Substitutions in an antibody Fv against ribosomal protein uS17

Target, small ribosomal subunit protein uS17 of Nitrosococcus oceani: MSDQEKISHTVIGRVVSDKMDKTITVLIERKVAHSLYKKYVRRFTKLHAHDENNECRMGDIVAIAGTRPLSKTKAWKLVDILERAR

Starting Fv: VH: QVQLQQSGPRLVRPSQTLSLTCAISGDSVTNTAAFWSWIRQSPSRGLEWLGRTYYDSRWNNDYAVSVKSRITVNPDTSRNQFTLQLNSVTPEDTALYYCARLSDLGDEGERAYWGQGTLVTVSS VL: QSALTQPASVSGSPGQSITISCTGTSSILRYYNNVSWYQQHPDKAPKVLLYDVSKRASGVSSRFSGSKSGNTASLTISGLQAEDQADYHCSSGNWFMPPVFGGGTKLTVL

Predicted complex (target, then binder):
Amino acid sequence: MSDQEKISHTVIGRVVSDKMDKTITVLIERKVAHSLYKKYVRRFTKLHAHDENNECRMGDIVAIAGTRPLSKTKAWKLVDILERAR
Amino acid sequence: QVQLQQSGPRLVRPSQTLSLTCAISGDSVTNTAAFWSWIRQSPSRGLEWLGRTYYDSRWNNDYAVSVKSRITVNPDTSRNQFTLQLNSVTPEDTALYYCARLSDLGDEGERAYWGQGTLVTVSS
Amino acid sequence: QSALTQPASVSGSPGQSITISCTGTSSILRYYNNVSWYQQHPDKAPKVLLYDVSKRASGVSSRFSGSKSGNTASLTISGLQAEDQADYHCSSGNWFMPPVFGGGTKLTVL
């Protein structure tokens, strides 16, 4: 059963940690409506994602998708590496 | 209304440093919604993003791989402007240079404001 | 070697509709909707037409529309007019993905 068959919440972020085995920390931008001024502001959240083959490096731009929790804080998986940092 | 006014020399000799300035009116260089960017255009390369500076908790820079070893983009908060320095230029750096305020926030016409452009020739 | 691929040229007659494509060399456009289109007349700076795939910038005619399917974004111009003759550029990017531009498309109105 491939991951492509599931309805998934896919987000794009930048890898900000690759120090853990098979785990990356991804910084996600969110655009949030400002309650007082009908304007959007940028907010950031860190997510932990599973990287089965340790493919990612600091600074890579990746797509990650929601998955069954692999641990208390790891409920995402790597879908694609969109740009390498180099 | 946001306006960007460019200034700097139009002729630079090979191996010298190209320096351009972009003065901002109608916005602050510290606006966290803005990416203060330099883009150049030539017949052979089309539009080419070079780099940017922006404020997010601190000043940050991103540079295109093609020029990352030679480029610096700096804000100047006291004069409300930002600059481009491109070192060790060659004739391949001859282009029309634009500064721009780019943003992925906001609606309507707030997404991009461009300077008037500066044609820079690199020649002996 | 552009990260976004556009046809070099397209042409149409007054009153026709034309479409200009923009395809990512990576899968970026598949997952990402920060896609902009710029119109550039000779000796002028680019002017934003569309942002976020399909939203028109202020003052832009409804003859300009945008869409995205898979990894390809499209700009459609209906009711072609002589003044639409220009270069058209697609672009994508935000704070963690600095902008990339397509190679540009020259539109000729015959």

The site lies on the target's strands, where hydrophobic Ile12, Leu27, Phe44, Ile61, Ala63, Val79 and Leu82 mix with aromatic Tyr40 and charged Arg14, Glu29, Lys31, Arg42 and Asp80. However believable, all structures and binding effects here are computed, not measured.

Antibody residues are marked heavy or light, and numbering is sequential along each chain. Each variant is made from and compared with the reference, the best design so far, initially the starting Fv.

1. What does heavy p.Gly106Pro do in CDR-H3? Result: predicted binding is improved, and this variant becomes the reference. Glycine has no lasting contact, whereas proline rests against target Lys31 and Tyr40, probably adding buried surface while stiffening the loop. Heavy Arg111 also ceases to crowd the like-charged target Lys31, though light Trp95 and Phe96 lose some packing.

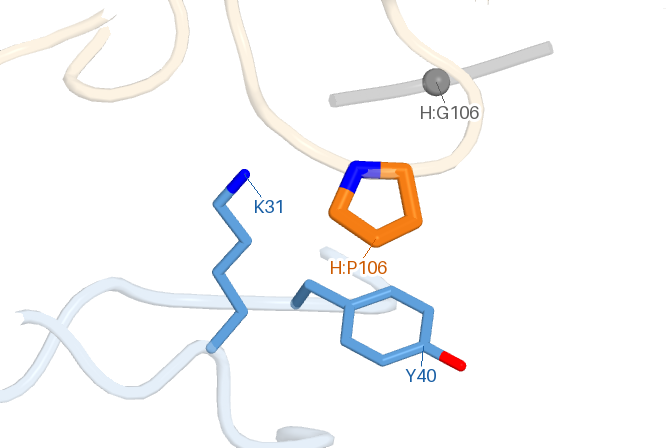
Heavy p.Gly106Pro is shown with the old residue gray, the new one orange, and target Lys31 and Tyr40 blue. These views use one predicted model apiece and draw its polar contacts as dashes; the description keeps to bonds found in a majority of the models.

2. How does light p.Ser27Asn/p.Tyr32Thr fare in CDR-L1? Result: the pair improves predicted binding and is kept. Asparagine hydrogen-bonds to target Asp80, which the reference's serine only grazes. Threonine gives up tyrosine's hydrogen bond to target Lys31 and most of its contact with Ile12. Meanwhile light Phe96 trades target Ile61 for Leu27, Ile28 and Glu29. Neither substitution can be credited alone.

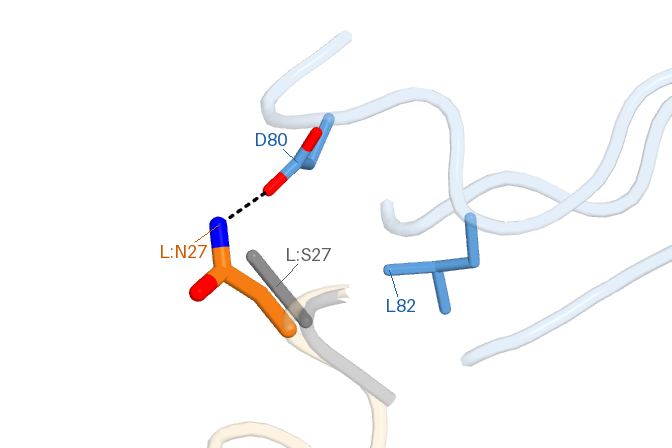
Light p.Ser27Asn appears beside target Asp80 and Leu82.

3. What follows from light p.Ser26Tyr in CDR-L1? Result: predicted binding is reduced, so serine stays. Serine fits against target Leu82, but tyrosine hardly reaches it, suggesting that a large side chain sits poorly here. New contacts from light Tyr31 and Trp95 do not compensate.

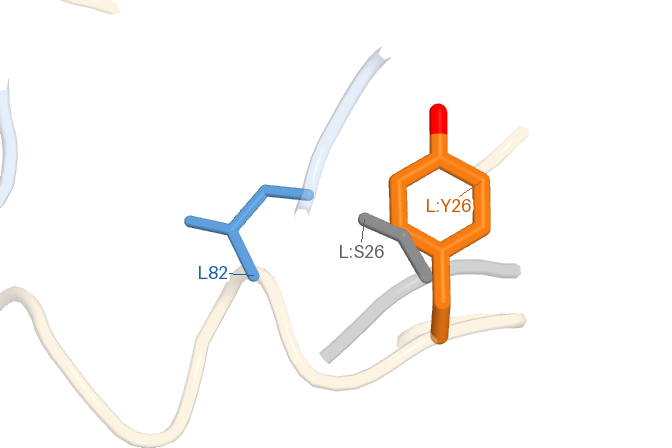
Light p.Ser26Tyr is drawn with target Leu82.

4. How does heavy p.Asp56Leu in CDR-H2 compare? Result: predicted binding is about unchanged, and the reference stands. Leucine lies against target Arg42 and Phe44, which aspartate only brushes, and heavy Asp107 gains contact with target Tyr40. Losing a negative charge near the arginine may offset the added packing.

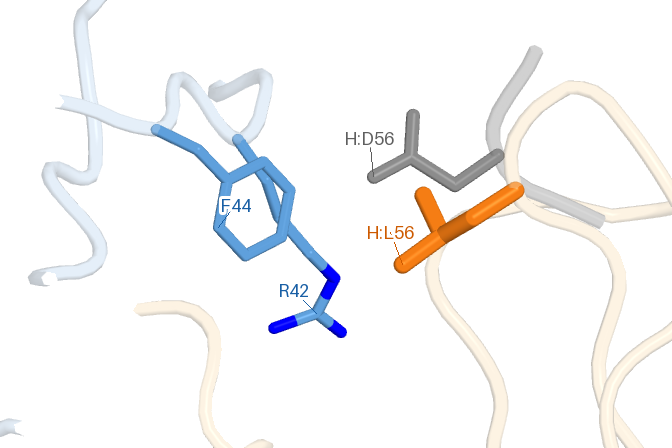
Target Arg42 and Phe44 are shown with heavy p.Asp56Leu.

5. What is the effect of heavy p.Leu105Asp in CDR-H3? Result: it reduces predicted binding and is dropped. Leucine nestles among target Lys31, Tyr40 and Arg42, while aspartate keeps only a faint contact with the lysine. Despite its positive charges, this patch seems to prefer a nonpolar partner for its aromatic ring and long side-chain stems.

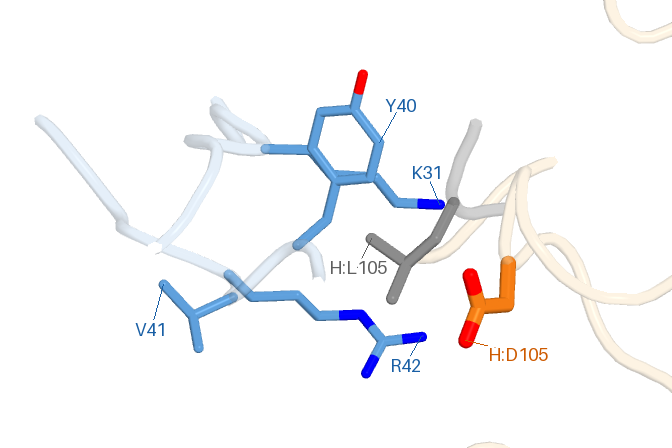
Heavy p.Leu105Asp appears with target Lys31, Tyr40, Val41 and Arg42.

6. What happens with light p.Trp95Ile in CDR-L3? Result: predicted binding is improved, and isoleucine is carried forward. Tryptophan contacts target Leu27 and Phe44, whereas isoleucine contacts Glu29 and Phe44. Light Phe96 now reaches target Phe44 too, and light Tyr31 hydrogen-bonds to target Asp80. The smaller hydrophobic residue may let its aromatic neighbor settle better.

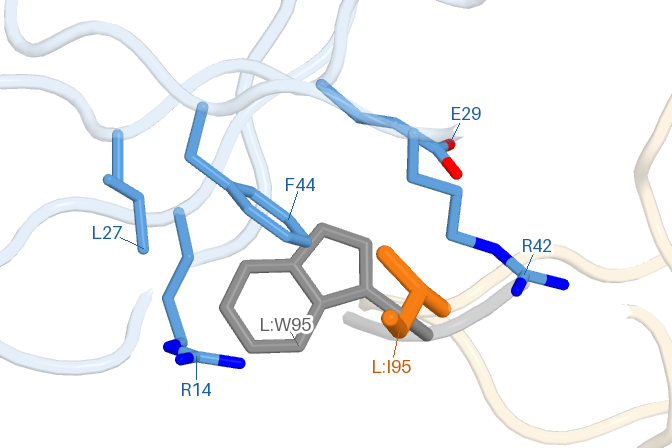
Light p.Trp95Ile is shown among target Arg14, Leu27, Glu29, Arg42 and Phe44.

7. What does light p.Asn27Ser/p.Ile28Phe do in CDR-L1? Result: predicted binding is essentially unchanged, so neither substitution is kept. Serine preserves the hydrogen bond to target Asp80. Phenylalanine leans on target Ile12, where isoleucine only skims Leu82, but the pair brings no evident gain.

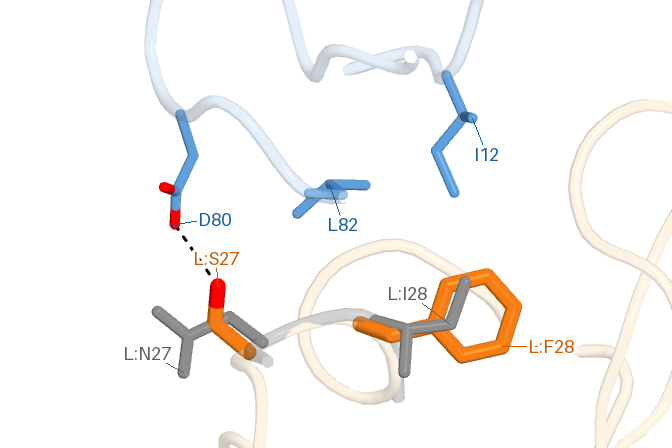
Light p.Asn27Ser/p.Ile28Phe is drawn with target Ile12, Asp80 and Leu82.

8. How does light p.Asn27Ser fare alone? Result: with predicted binding about unchanged, the reference keeps asparagine. Both residues hydrogen-bond to target Asp80, so either small polar side chain appears to serve. This hints that asparagine alone does not explain variant 2.

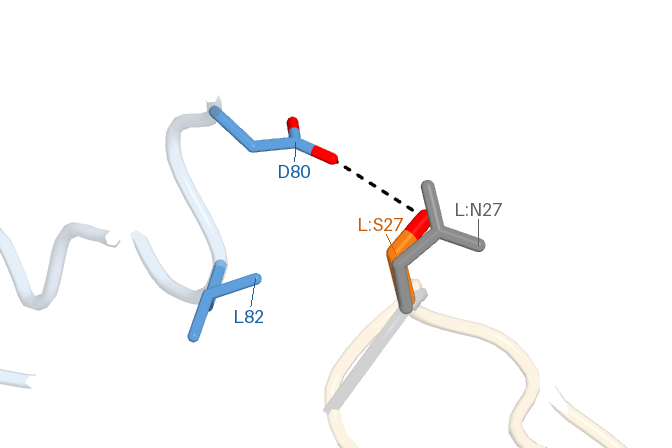
Target Asp80 and Leu82 accompany light p.Asn27Ser.

9. What follows from light p.Ile28Arg/p.Arg30Ser in CDR-L1? Result: predicted binding stays about the same, and the pair is set aside. Light position 28 swaps a glancing contact with target Leu82 for one with Glu83, forming no salt bridge. Light position 30, previously without a stable partner, just brushes target Ile7. Both positions seem peripheral, and heavy Leu105 loses its packing against target Tyr40 without apparent net cost.

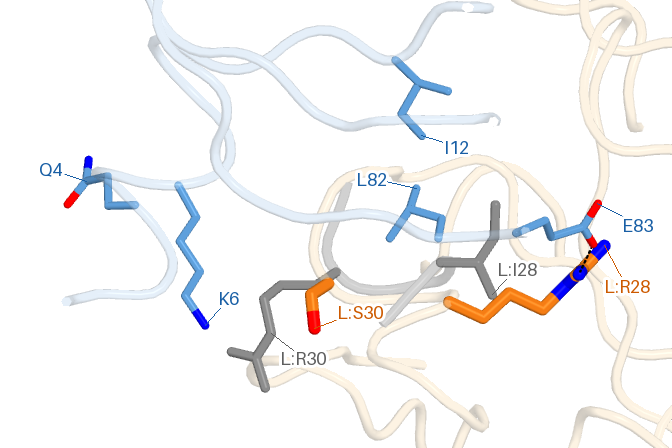
Light p.Ile28Arg/p.Arg30Ser appears with target Gln4, Lys6, Ile12, Leu82 and Glu83.

10. How does light p.Ile28Phe compare on its own? Result: predicted binding is effectively unchanged, and the reference holds. As in variant 7, the ring meets target Ile12 in place of a marginal contact with Leu82. An added contact need not be a useful one.

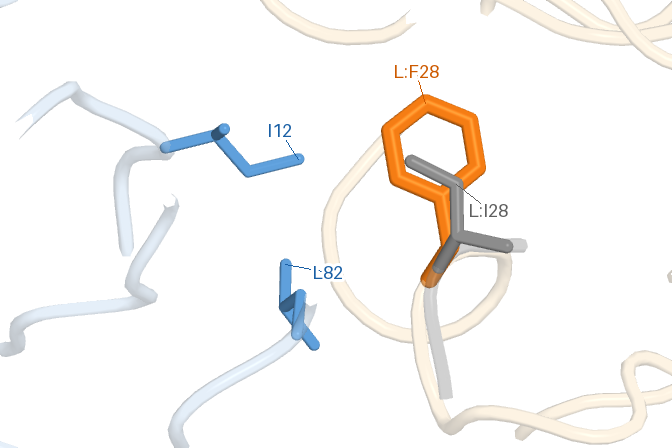
Light p.Ile28Phe is shown beside target Ile12 and Leu82.

11. What is the effect of heavy p.Ser103Tyr in CDR-H3? Result: it leaves predicted binding about unchanged and is not adopted. Serine only grazes target Arg42, and tyrosine finds no consistent partner, so this side chain probably contributes little to the interface.

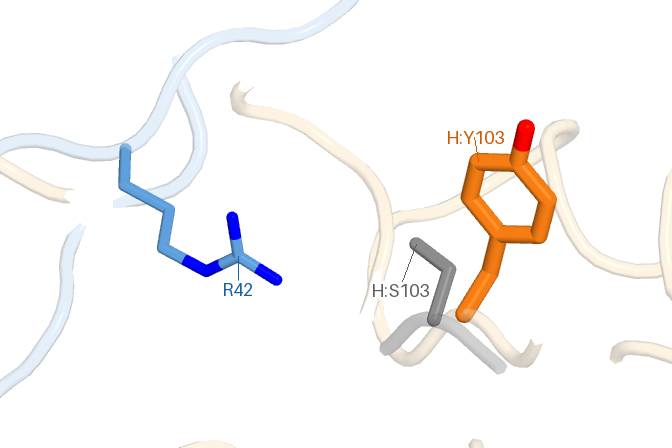
Heavy p.Ser103Tyr is drawn with target Arg42.

12. What happens when heavy p.Asp104Asn in CDR-H3 joins light p.Ile28Leu/p.Tyr31Phe in CDR-L1? Result: predicted binding is improved, and all three enter the reference. Heavy Asp104 forms a salt bridge with target Arg42 but lies near the like-charged Glu29. Asparagine hydrogen-bonds to both and retains the backbone hydrogen bond to target Lys31. Light Phe31 loses tyrosine's hydrogen bond to target Asp80 yet covers the same residues, and light Leu28 only skims target Ile12 and Leu82. Relief of charge repulsion is a plausible cause, but no variant isolates it.

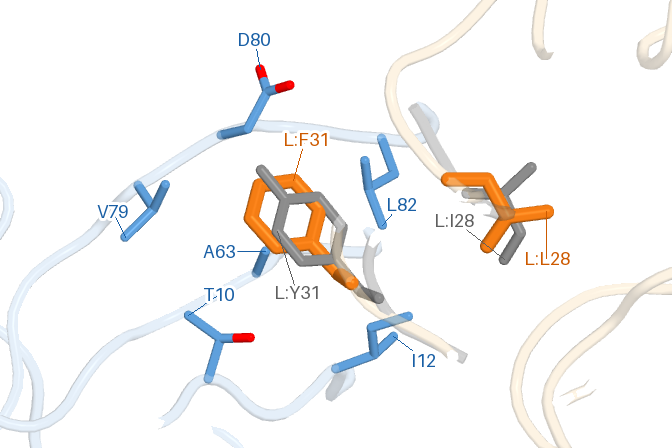
Light p.Ile28Leu/p.Tyr31Phe appears with target Thr10, Ile12, Ala63, Val79, Asp80 and Leu82.

13. What does light p.Phe31Arg do in CDR-L1? Result: predicted binding is greatly reduced, so phenylalanine stays. Arginine gains a salt bridge with target Asp80 and still touches Ile12, Ala63, Val79 and Leu82, though no longer Thr10. The bridge probably cannot repay the cost of replacing a ring with a charged group on this largely nonpolar patch.

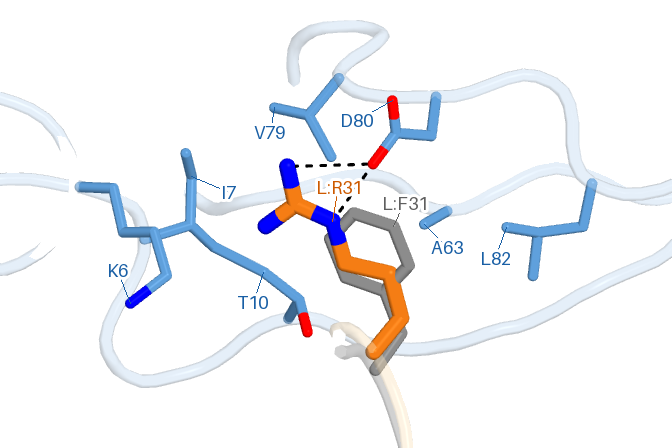
Light p.Phe31Arg is shown with target residues including Thr10, Ala63, Val79, Asp80 and Leu82.

14. How does heavy p.Pro106Tyr in CDR-H3 fare with light p.Phe96Asn in CDR-L3? Result: together they sharply reduce predicted binding and are discarded. Light Phe96 spans target Gly13, Arg14, Leu27, Ile28, Glu29 and Phe44, whereas asparagine offers only a backbone hydrogen bond to Arg14. Heavy Tyr106 keeps target Lys31 but exchanges Tyr40 for packing and a hydrogen bond with Glu29. Heavy Thr32 and Phe35 lose their hold on target Arg42, and heavy Asn104 its bond to target Glu29. Removing the phenyl ring is likely costly, but the two effects cannot be separated.

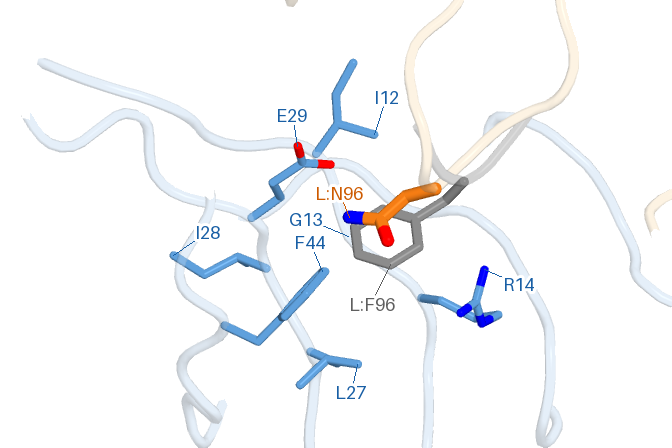
Light p.Phe96Asn is drawn among target Ile12, Gly13, Arg14, Leu27, Ile28, Glu29 and Phe44.

15. What follows from heavy p.Asp56Leu in CDR-H2 of the present reference? Result: predicted binding is greatly reduced, and aspartate remains. As in variant 4, leucine turns faint contacts with target Arg42 and Phe44 into packing, while here light Phe31 loses contact with target Asp80. These contacts do not explain so large a drop. The substitution's effect apparently depends on the rest of the design.

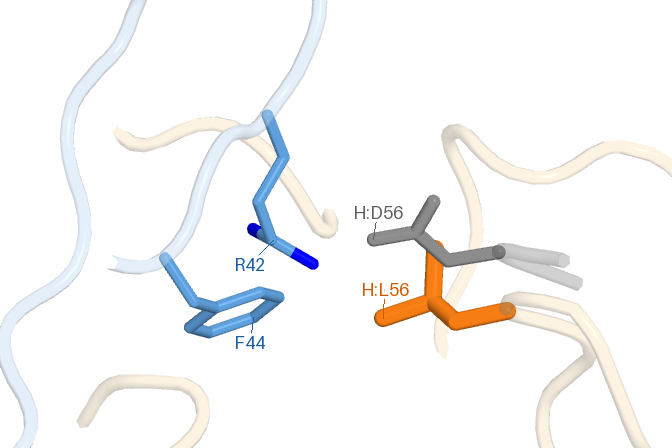
Heavy p.Asp56Leu appears beside target Arg42 and Phe44.

16. What is the effect of heavy p.Asn104Phe in CDR-H3? Result: it reduces predicted binding, so asparagine is retained. The backbone hydrogen bond to target Lys31 survives, but those to Glu29 and Arg42 disappear. A nonpolar ring presumably leaves these charged groups less well satisfied.

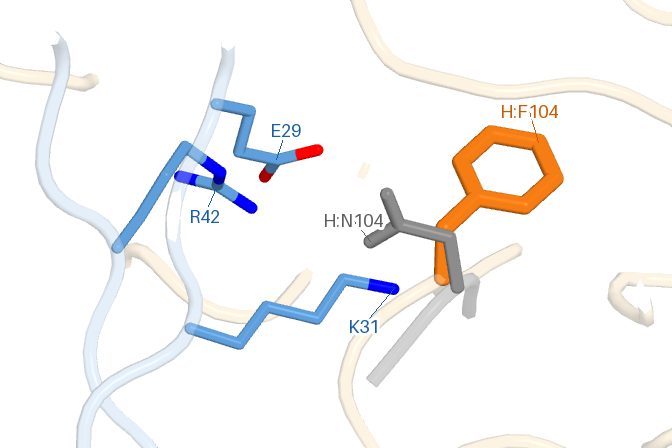
Heavy p.Asn104Phe is shown with target Glu29, Lys31 and Arg42.

17. How does light p.Ser26Arg in CDR-L1 compare? Result: predicted binding is reduced, and the reference stands. Serine here just touches target Leu82. Arginine brushes target Asp80, Leu82 and Glu83 without forming a salt bridge, and light Phe31 loses its packing against Asp80. As with tyrosine in variant 3, bulk may disturb the loop's fit.

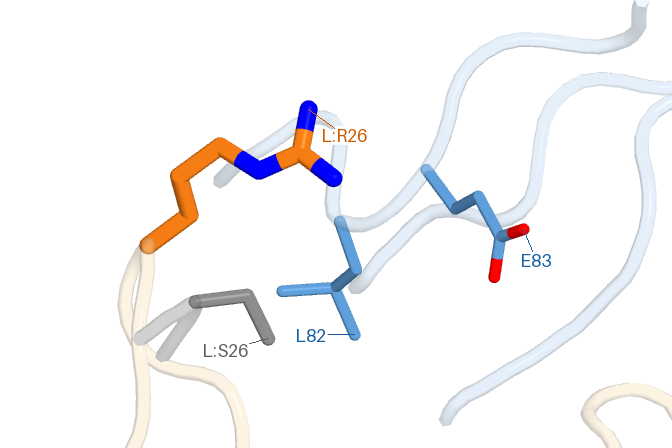
Light p.Ser26Arg is drawn with target Leu82 and Glu83.

The best design overall is variant 12, which carries heavy p.Asp104Asn/p.Gly106Pro and light p.Ser27Asn/p.Ile28Leu/p.Tyr31Phe/p.Tyr32Thr/p.Trp95Ile. Its predicted binding is greatly improved over the start, and its interface is modelled with moderate confidence.

Final Fv: VH: QVQLQQSGPRLVRPSQTLSLTCAISGDSVTNTAAFWSWIRQSPSRGLEWLGRTYYDSRWNNDYAVSVKSRITVNPDTSRNQFTLQLNSVTPEDTALYYCARLSNLPDEGERAYWGQGTLVTVSS VL: QSALTQPASVSGSPGQSITISCTGTSNLLRFTNNVSWYQQHPDKAPKVLLYDVSKRASGVSSRFSGSKSGNTASLTISGLQAEDQADYHCSSGNIFMPPVFGGGTKLTVL

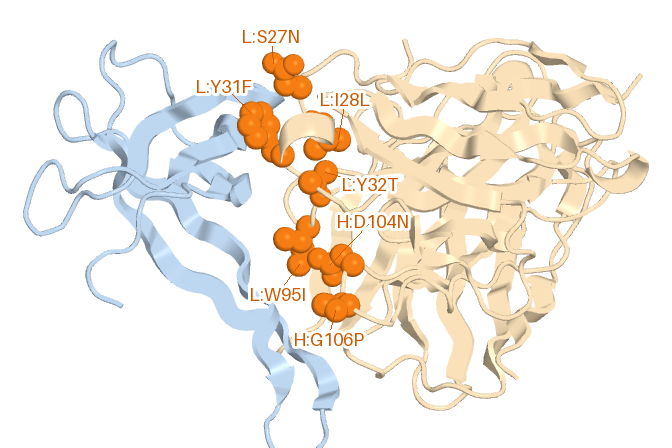
The whole final complex shows the target in pale blue, the binder in pale orange, and side chains that differ from the start as orange spheres.

Against this target, the predictions favor aromatic rings at light positions 31 and 96. Light Phe31 covers the patch around target Ile12, Ala63, Val79 and Leu82. Light Phe96 lies across the region of target Arg14, Leu27 and Phe44, beside light position 95, where isoleucine does better than tryptophan. In CDR-H3, they favor nonpolar heavy Leu105 and Pro106 against target Lys31 and Tyr40, and a polar residue, probably best the neutral asparagine, at heavy position 104 to engage target Glu29 and Arg42. Either serine or asparagine at light position 27 can partner target Asp80, while light position 28 and heavy position 103 tolerate the substitutions tried.

The predictions argue against bulk at light position 26, leucine at heavy position 56 in the final design, and replacing heavy Pro106 and light Phe96 together. They also discourage trading the hydrophobic side chains at light position 31 or heavy position 105 for charged ones, even with an opposite charge nearby on the target.